# Designing a minibinder for an acyl carrier protein

The target is an acyl carrier protein family member from Pseudomonadota: MADVQEIREIIVGFVKRTLPELKYQEIDTRQSMKELGATSIDILEVVSASMRKLNVQVPRDKLGQLKCLDDLINLLAQIVDEKVTE

The starting binder has 92 residues: SQRKREVIEFGKHFKTDVSLVKDFPKKVILQVFSDFVQKLRRQAKEVLGKKKEQEMVNILEKAVGIVKGLSVDDILDLMRDLANQFIKIIRN

Here is the predicted structure of the unmutated complex.
């Protein structure tokens, strides 16, 4: 059972850890990490940390389809739900 | 000391997670490589003394000189090797 809001808070926390200049700002998760100033390495760090925290793996083909933080959050929620129901 | 631990932790996770980009176009993987090198240069400046920083810079410059001729798999391996070499330099 995935709590989308809990996952959102986890992801936003990793974004702020990776991009400390955003630490005290509200993050609009409709934005991409690139729009927030992230490099490709910053994006990889956030995705990697999220997978470890949630104990899930994200298929590589789905990573190339993400357009914004909400896409990542919803994908992770779906994967977490699939593990619980299996 | 705290910053050195954070940098080492990044390198360890990166070696595992760089495979996430394996199926991307080579152009994208080269951009990932470029961003990675820039990150290592910044981290080296933050956590190493001048002699060790120059050692790491020399390693990175050699890698930059060959990367475009490598296969995707070899570019990923190169990035893992750079992470390993950087961790060793920090610890020594």
């Amino acid at each position: 059972m995935a709590d989308v809001q809990e996952i959102r808070e986890i992801i936003v926390g990793f974004v702020k850890r990776t991009l400390p200049e955003l630490k005290y700002q509200e993050i609009d998760t409709r934005q991409s990490m690139k729009e927030l100033g992230a490099t490709s390495i910053d994006i990889l760090e956030v995705v990697s940390a999220s997978m470890r925290k949630l104990n899930v793996q994200v298929p590589r083909d789905k990573l190339g389809q993400l357009k914004c933080l909400d896409d990542l959050i919803n994908l992770l929620a779906q994967i977490v739900d699939e593990k619980v129901t299996e | 000391s705290q910053r050195k631990r954070e940098v080492i932790e990044f390198g360890k996770h990166f070696k595992t997670d760089v495979s996430l980009v394996k199926d991307f176009p080579k152009k994208v993987i080269l951009q990932v490589f470029s961003d990675f090198v820039q990150k290592l240069r910044r981290q080296a400046k933050e956590v190493l003394g001048k002699k060790k920083e120059q050692e790491m810079v020399n390693i990175l410059e050699k890698a930059v000189g060959i990367v475009k001729g490598l296969s995707v798999d070899d570019i990923l391996d190169l990035m893992r090797d750079l992470a390993n070499q950087f961790i060793k330099i920090i610890r020594n």

The site runs along the target's helical stretch from S40 to R52 and on to R60, L63 and G64. It mixes hydrophobic side chains (I41, L44, M51, L63) with acidic (D42, E45) and basic ones (R52, R60). The binder meets it with helix 1, helix 2 and the loop between them.

All structures and binding effects here come from computation, not measurement. Every mutation is in the binder, and each design is built from and compared with the best design so far.

## The hydrophobic patch and its charged borders

In helix 1, L20 rests against the target's L44, M51 and L63. What does L20→A do?

Prediction: Binding is far weaker, and no reliable bound arrangement emerges. Alanine is probably too short to fill the space among these hydrophobic side chains.

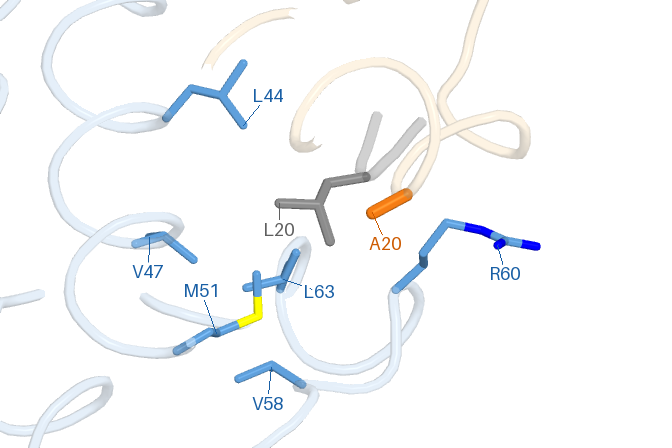
L20→A near target L44, M51 and L63, with the old side chain gray, the new one orange and target residues blue. In every panel, a dashed line is a polar contact in that particular model; a bond that most other predictions lack is treated as absent in the text.

H13, also in helix 1, lies against the target's R52 and hydrogen-bonds to it. How does H13→P fare?

Prediction: The design binds much worse, with no dependable placement. Proline lacks a backbone NH, so it may distort the helix as well as remove the ring beside R52.

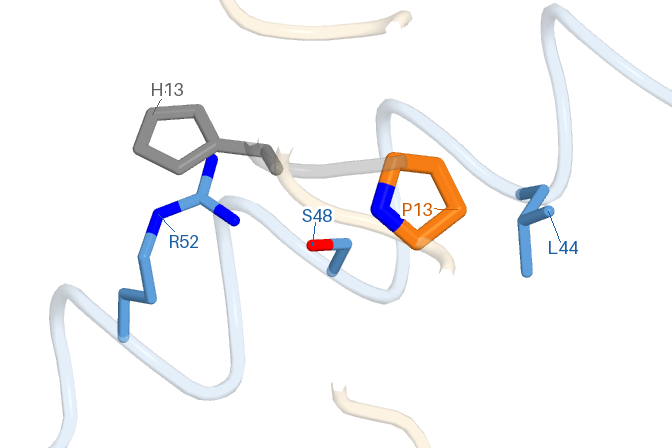
H13→P near target S48 and R52.

What about L20→F, which offers the target's L44, M51 and L63 an aromatic ring in place of leucine?

Prediction: Binding is weaker, and the binder's placement is uncertain. Phenylalanine is hydrophobic too, so the likely problem is its size or flat shape.

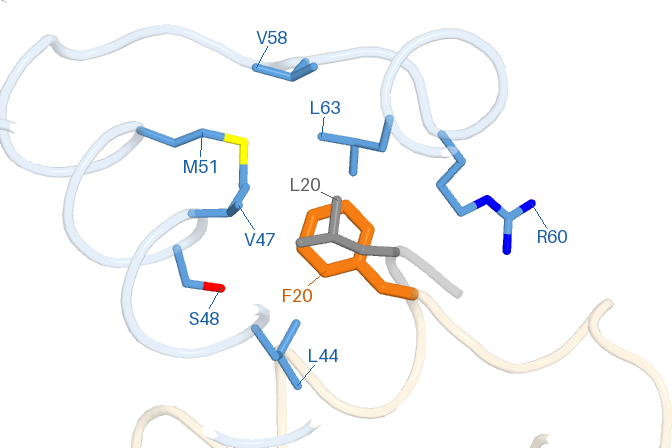
L20→F near target L44, M51 and L63.

In helix 2, K39 touches the target's I41 and forms a salt bridge with E45. Does K39→R matter?

Prediction: The mutation stabilizes the complex and is carried forward. R39 keeps those contacts and also pairs with target D42, probably because its broad, charged tip can span neighboring acids.

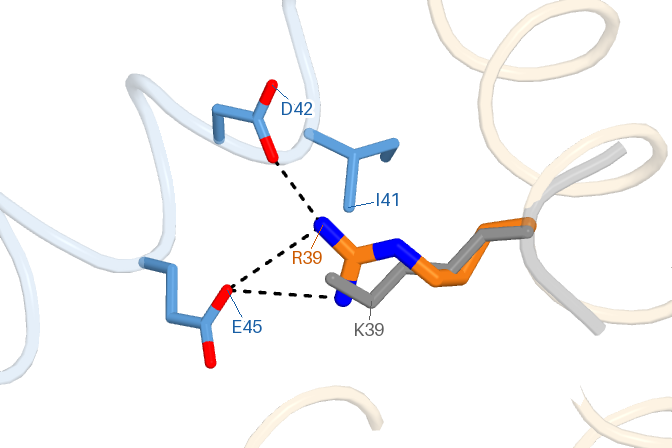
K39→R near target I41, D42 and E45.

The loop residue D23 forms a salt bridge with the target's R60. What follows from D23→R?

Prediction: Binding becomes much weaker, with no clear bound structure. The charge reversal likely turns attraction to R60 into repulsion.

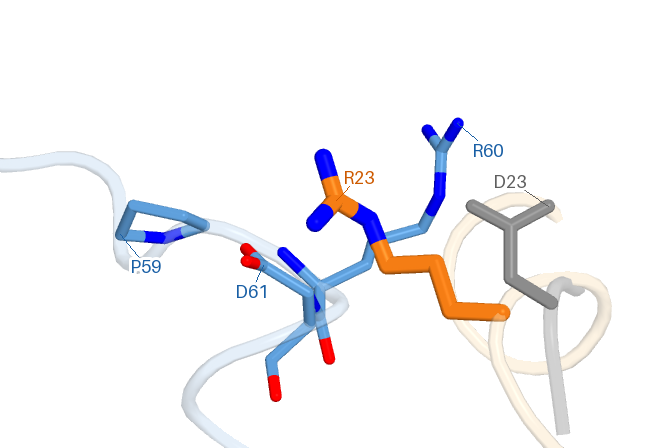
D23→R near target R60.

## Helix 1 and its neighbors

H13 leans on the target's R52, V18 grazes L44, and F36 in helix 2 sits against I41. What happens with H13→Y, V18→I and F36→L together?

Prediction: This design binds more tightly, and all three mutations are kept. Each new residue has the same partner as before, so the contacts do not explain the gain, and no single mutation can take credit.

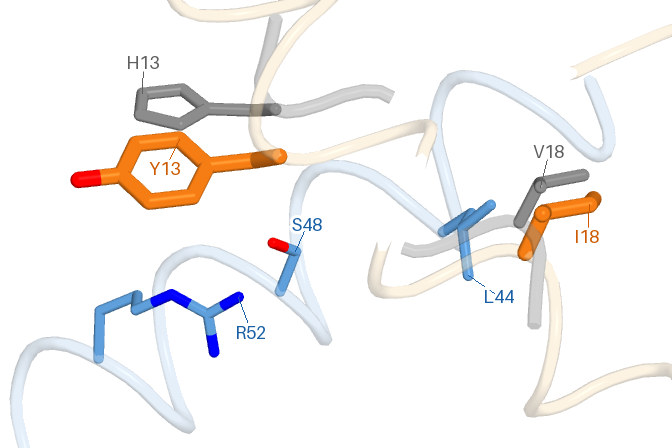
H13→Y and V18→I near target L44, S48 and R52.

S19 in helix 1 only brushes the target's R60. Is S19→A felt?

Prediction: Binding is about the same, and S19 stays. Alanine is just as peripheral, suggesting that the hydroxyl matters little. Binder K22 now lies against R60, adding contact but bringing like charges together.

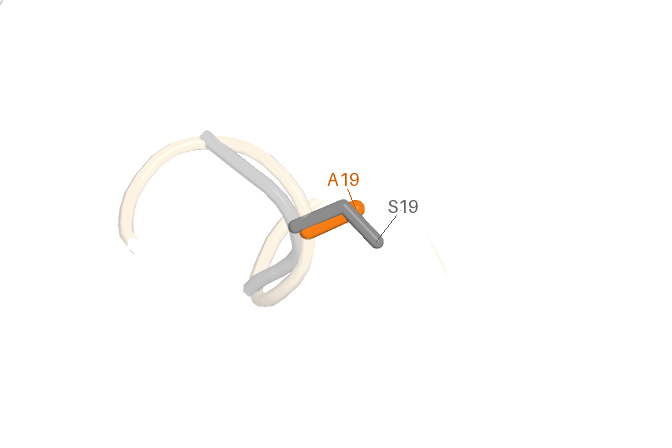
S19→A, with no target residue close enough to draw.

Along helix 1, F10 covers the target's I41 and E45, and Y13 touches R52. D17 nestles against target S48, hydrogen-bonds to it and forms a salt bridge with R52. What comes of F10→K, Y13→F and D17→Q?

Prediction: The complex is greatly destabilized and has no trustworthy geometry. Losing the ring over I41 or the charge facing R52 could be responsible, but this design cannot separate the effects.

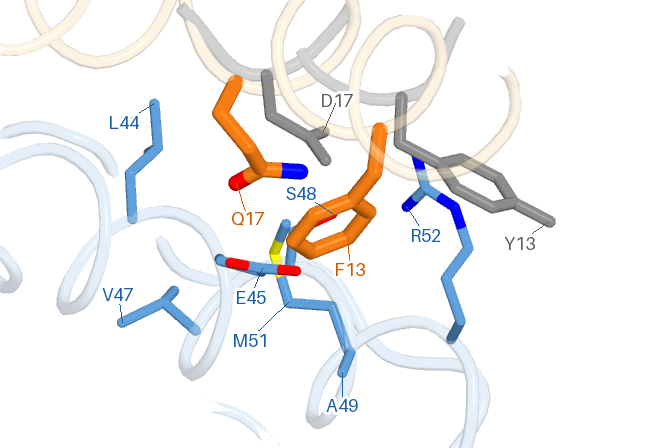
D17→Q and Y13→F near target S48 and R52.

K22 skims the target's R60, D23 pairs with that arginine, and V32 in helix 2 lightly touches S40 and I41. How do K22→S, D23→V and V32→A fare?

Prediction: The design binds far more weakly, without a credible placement. Losing the acid at 23 is a plausible cause, consistent with D23→R, though the other mutations may contribute.

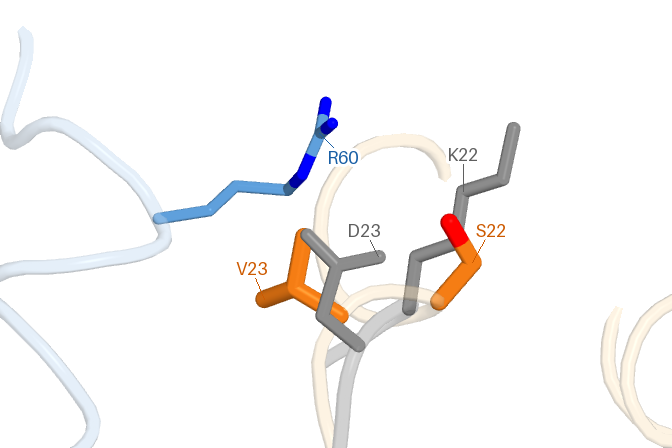
D23→V and K22→S near target R60.

Y13 meets the target's R52, D17 engages S48 and R52, and L20 sits among L44, M51 and L63. What is the effect of Y13→F, D17→V and L20→H?

Prediction: Much weaker binding results, and the bound structure is unresolved. Valine cannot make aspartate's polar bonds, and histidine puts a polar ring on a hydrophobic patch. Either could hurt, but neither is tested alone.

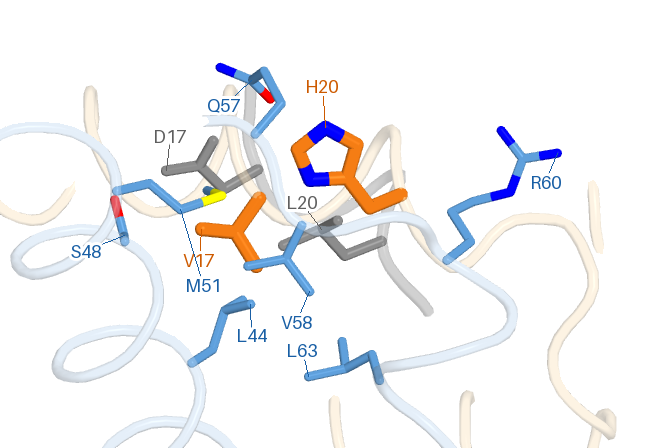
L20→H and D17→V near target L44, S48, M51 and L63.

R5, early in helix 1, has no lasting contact with the target. Does R5→K change anything?

Prediction: Binding is essentially unchanged, so R5 remains. Lysine keeps the charge and likewise finds no steady partner.

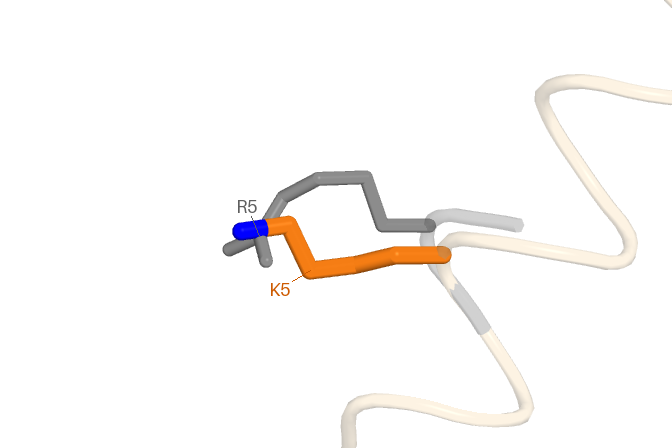
R5→K, with no target residue close enough to draw.

What does D17→Q do on its own, replacing the acid that bonds to the target's S48 and R52?

Prediction: The design binds far worse and cannot be placed with confidence. Glutamine can hydrogen-bond but is longer and neutral, so aspartate's charge, short reach or both seem important. This mutation could by itself account for the loss in the earlier combination containing it.

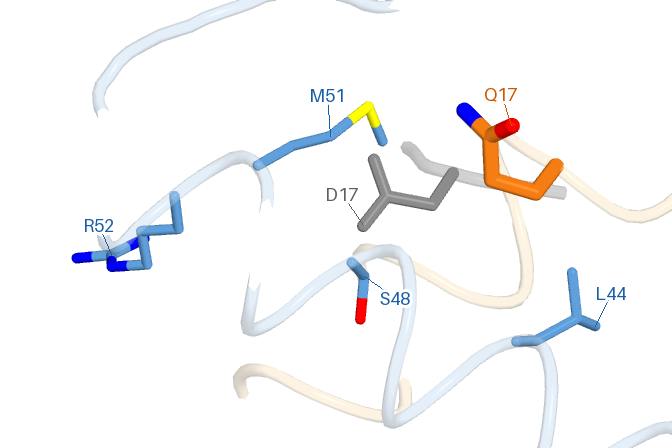
D17→Q near target S48 and R52.

## Around the target's I41 and L44

F14 in helix 1 presses against the target's I41 and L44. What happens with F14→L?

Prediction: Binding is weaker. Leucine only grazes both residues, apparently lacking the ring's reach.

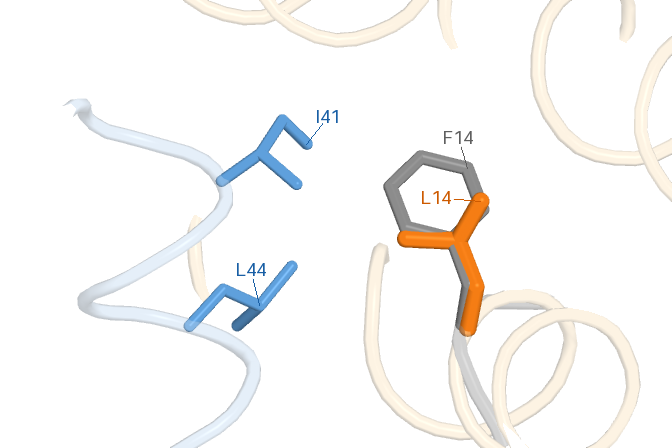
F14→L near target I41 and L44.

And F14→A, which leaves a methyl group where the ring meets the target's I41 and L44?

Prediction: The design binds far more weakly, with no convincing bound arrangement. From phenylalanine to leucine to alanine, the trend suggests that this spot needs hydrophobic bulk.

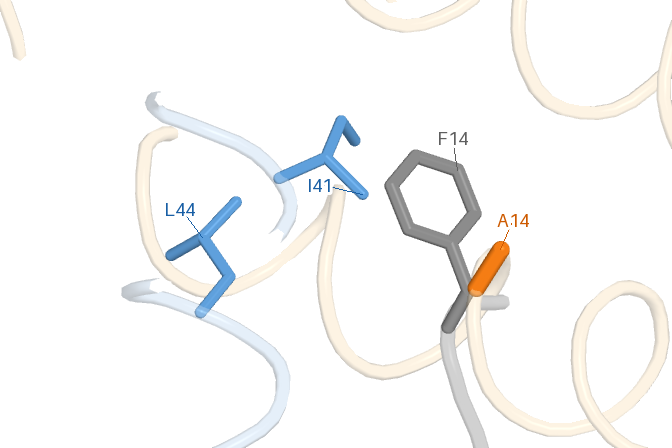
F14→A near target I41 and L44.

How does L20→Y suit the patch formed by the target's L44, M51 and L63?

Prediction: It destabilizes the complex. Tyrosine touches target M51, R60 and L63, and hydrogen-bonds to Q57 and the backbone of V58. However, it gives up L44, which binder D17 now touches, and binder F24 loses target G64. Binder K22 also nears the like-charged R60. As with phenylalanine, the ring seems to fit less well than leucine, despite its new bonds.

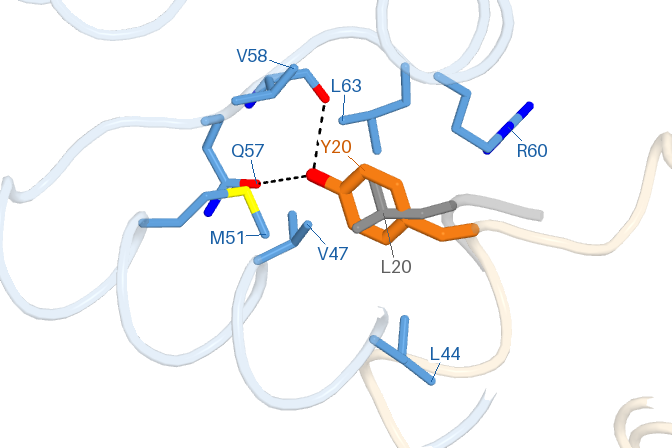
L20→Y near target L44, M51, Q57, V58 and L63.

G11 in helix 1 makes no persistent contact with the target. What does G11→L do?

Prediction: Binding is stronger, and the mutation is carried forward. L11 has no steady target contact either, although binder L20 now reaches target R60. The benefit may be indirect: leucine favors a helix more than glycine does and could steady the binding face.

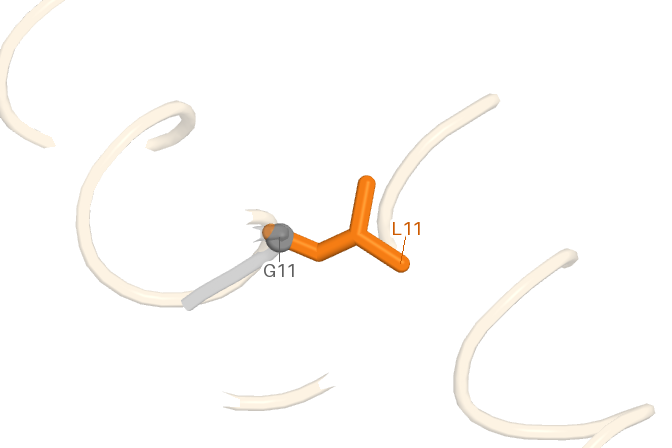
G11→L, with no target residue close enough to draw.

F10 lies across the target's I41 and E45. What is the result of F10→M?

Prediction: The design binds much worse. Methionine keeps E45 but loses I41, as do binder D35 and R39. Binder L20 also leaves target R60, while D35 settles against S40. The rigid ring may organize the packing around I41 in a way that a flexible chain cannot.

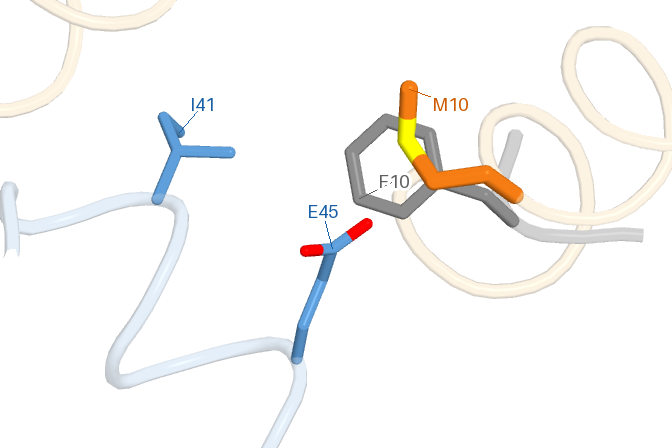
F10→M near target I41 and E45.

L36 in helix 2 also rests on the target's I41. Does its isomer, L36→I, behave differently?

Prediction: It binds more weakly. Isoleucine still touches I41, but binder L20 loses target R60. Branching nearer the backbone may shift the helices, though the contacts leave the cause unclear.

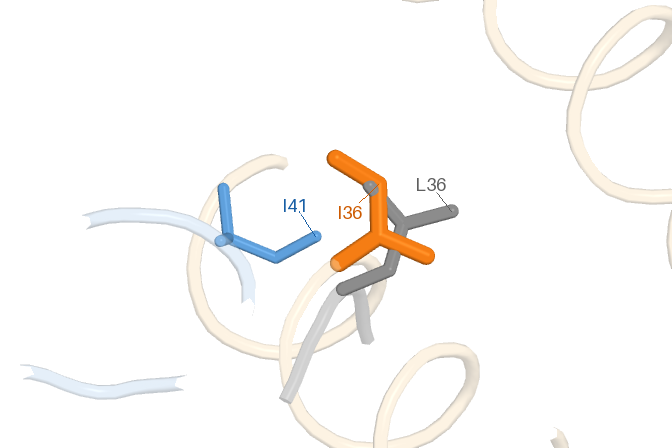
L36→I near target I41.

## What this target wants

The best design overall carries G11→L, H13→Y, V18→I, F36→L and K39→R, and is predicted to bind far more tightly than the start, with a confidently modelled interface.

Its sequence is: SQRKREVIEFLKYFKTDISLVKDFPKKVILQVFSDLVQRLRRQAKEVLGKKKEQEMVNILEKAVGIVKGLSVDDILDLMRDLANQFIKIIRN

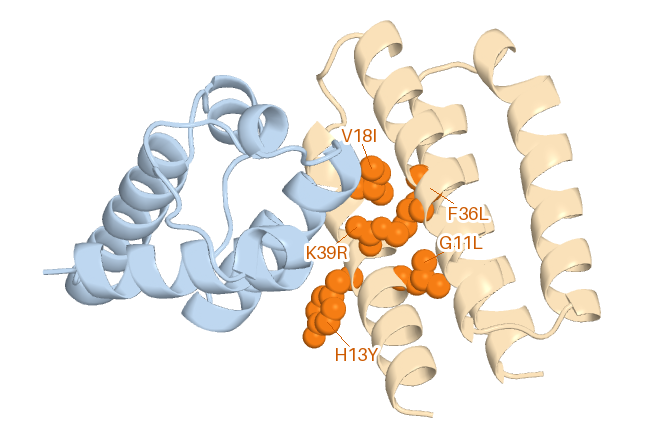
The final complex, with the target pale blue, the binder pale orange and side chains that differ from the start as orange spheres.

The predictions favor closely fitted hydrophobic side chains at the center. They prefer phenylalanine at binder position 10 over target I41, and at 14 against L44. They favor leucine at 20 among L44, M51 and L63, and leucine over isoleucine at 36 beside I41.

Around this core, they favor matched polar partners: binder D17 hydrogen-bonded to target S48, D23 paired with R60, and R39 bridging D42 and E45. In the final model, target R52 lies against binder Y13 and forms its salt bridge with E9 rather than D17. Binder F24 covers target L63 and G64, and D35 hydrogen-bonds to S40, though E9, F24 and D35 are never mutated. Away from the contacts, leucine is preferred to glycine at 11.

The predictions argue against proline at 13, smaller side chains at 14, methionine at 10, glutamine at 17, a positive charge at 23, and either alanine or a bulky ring at 20.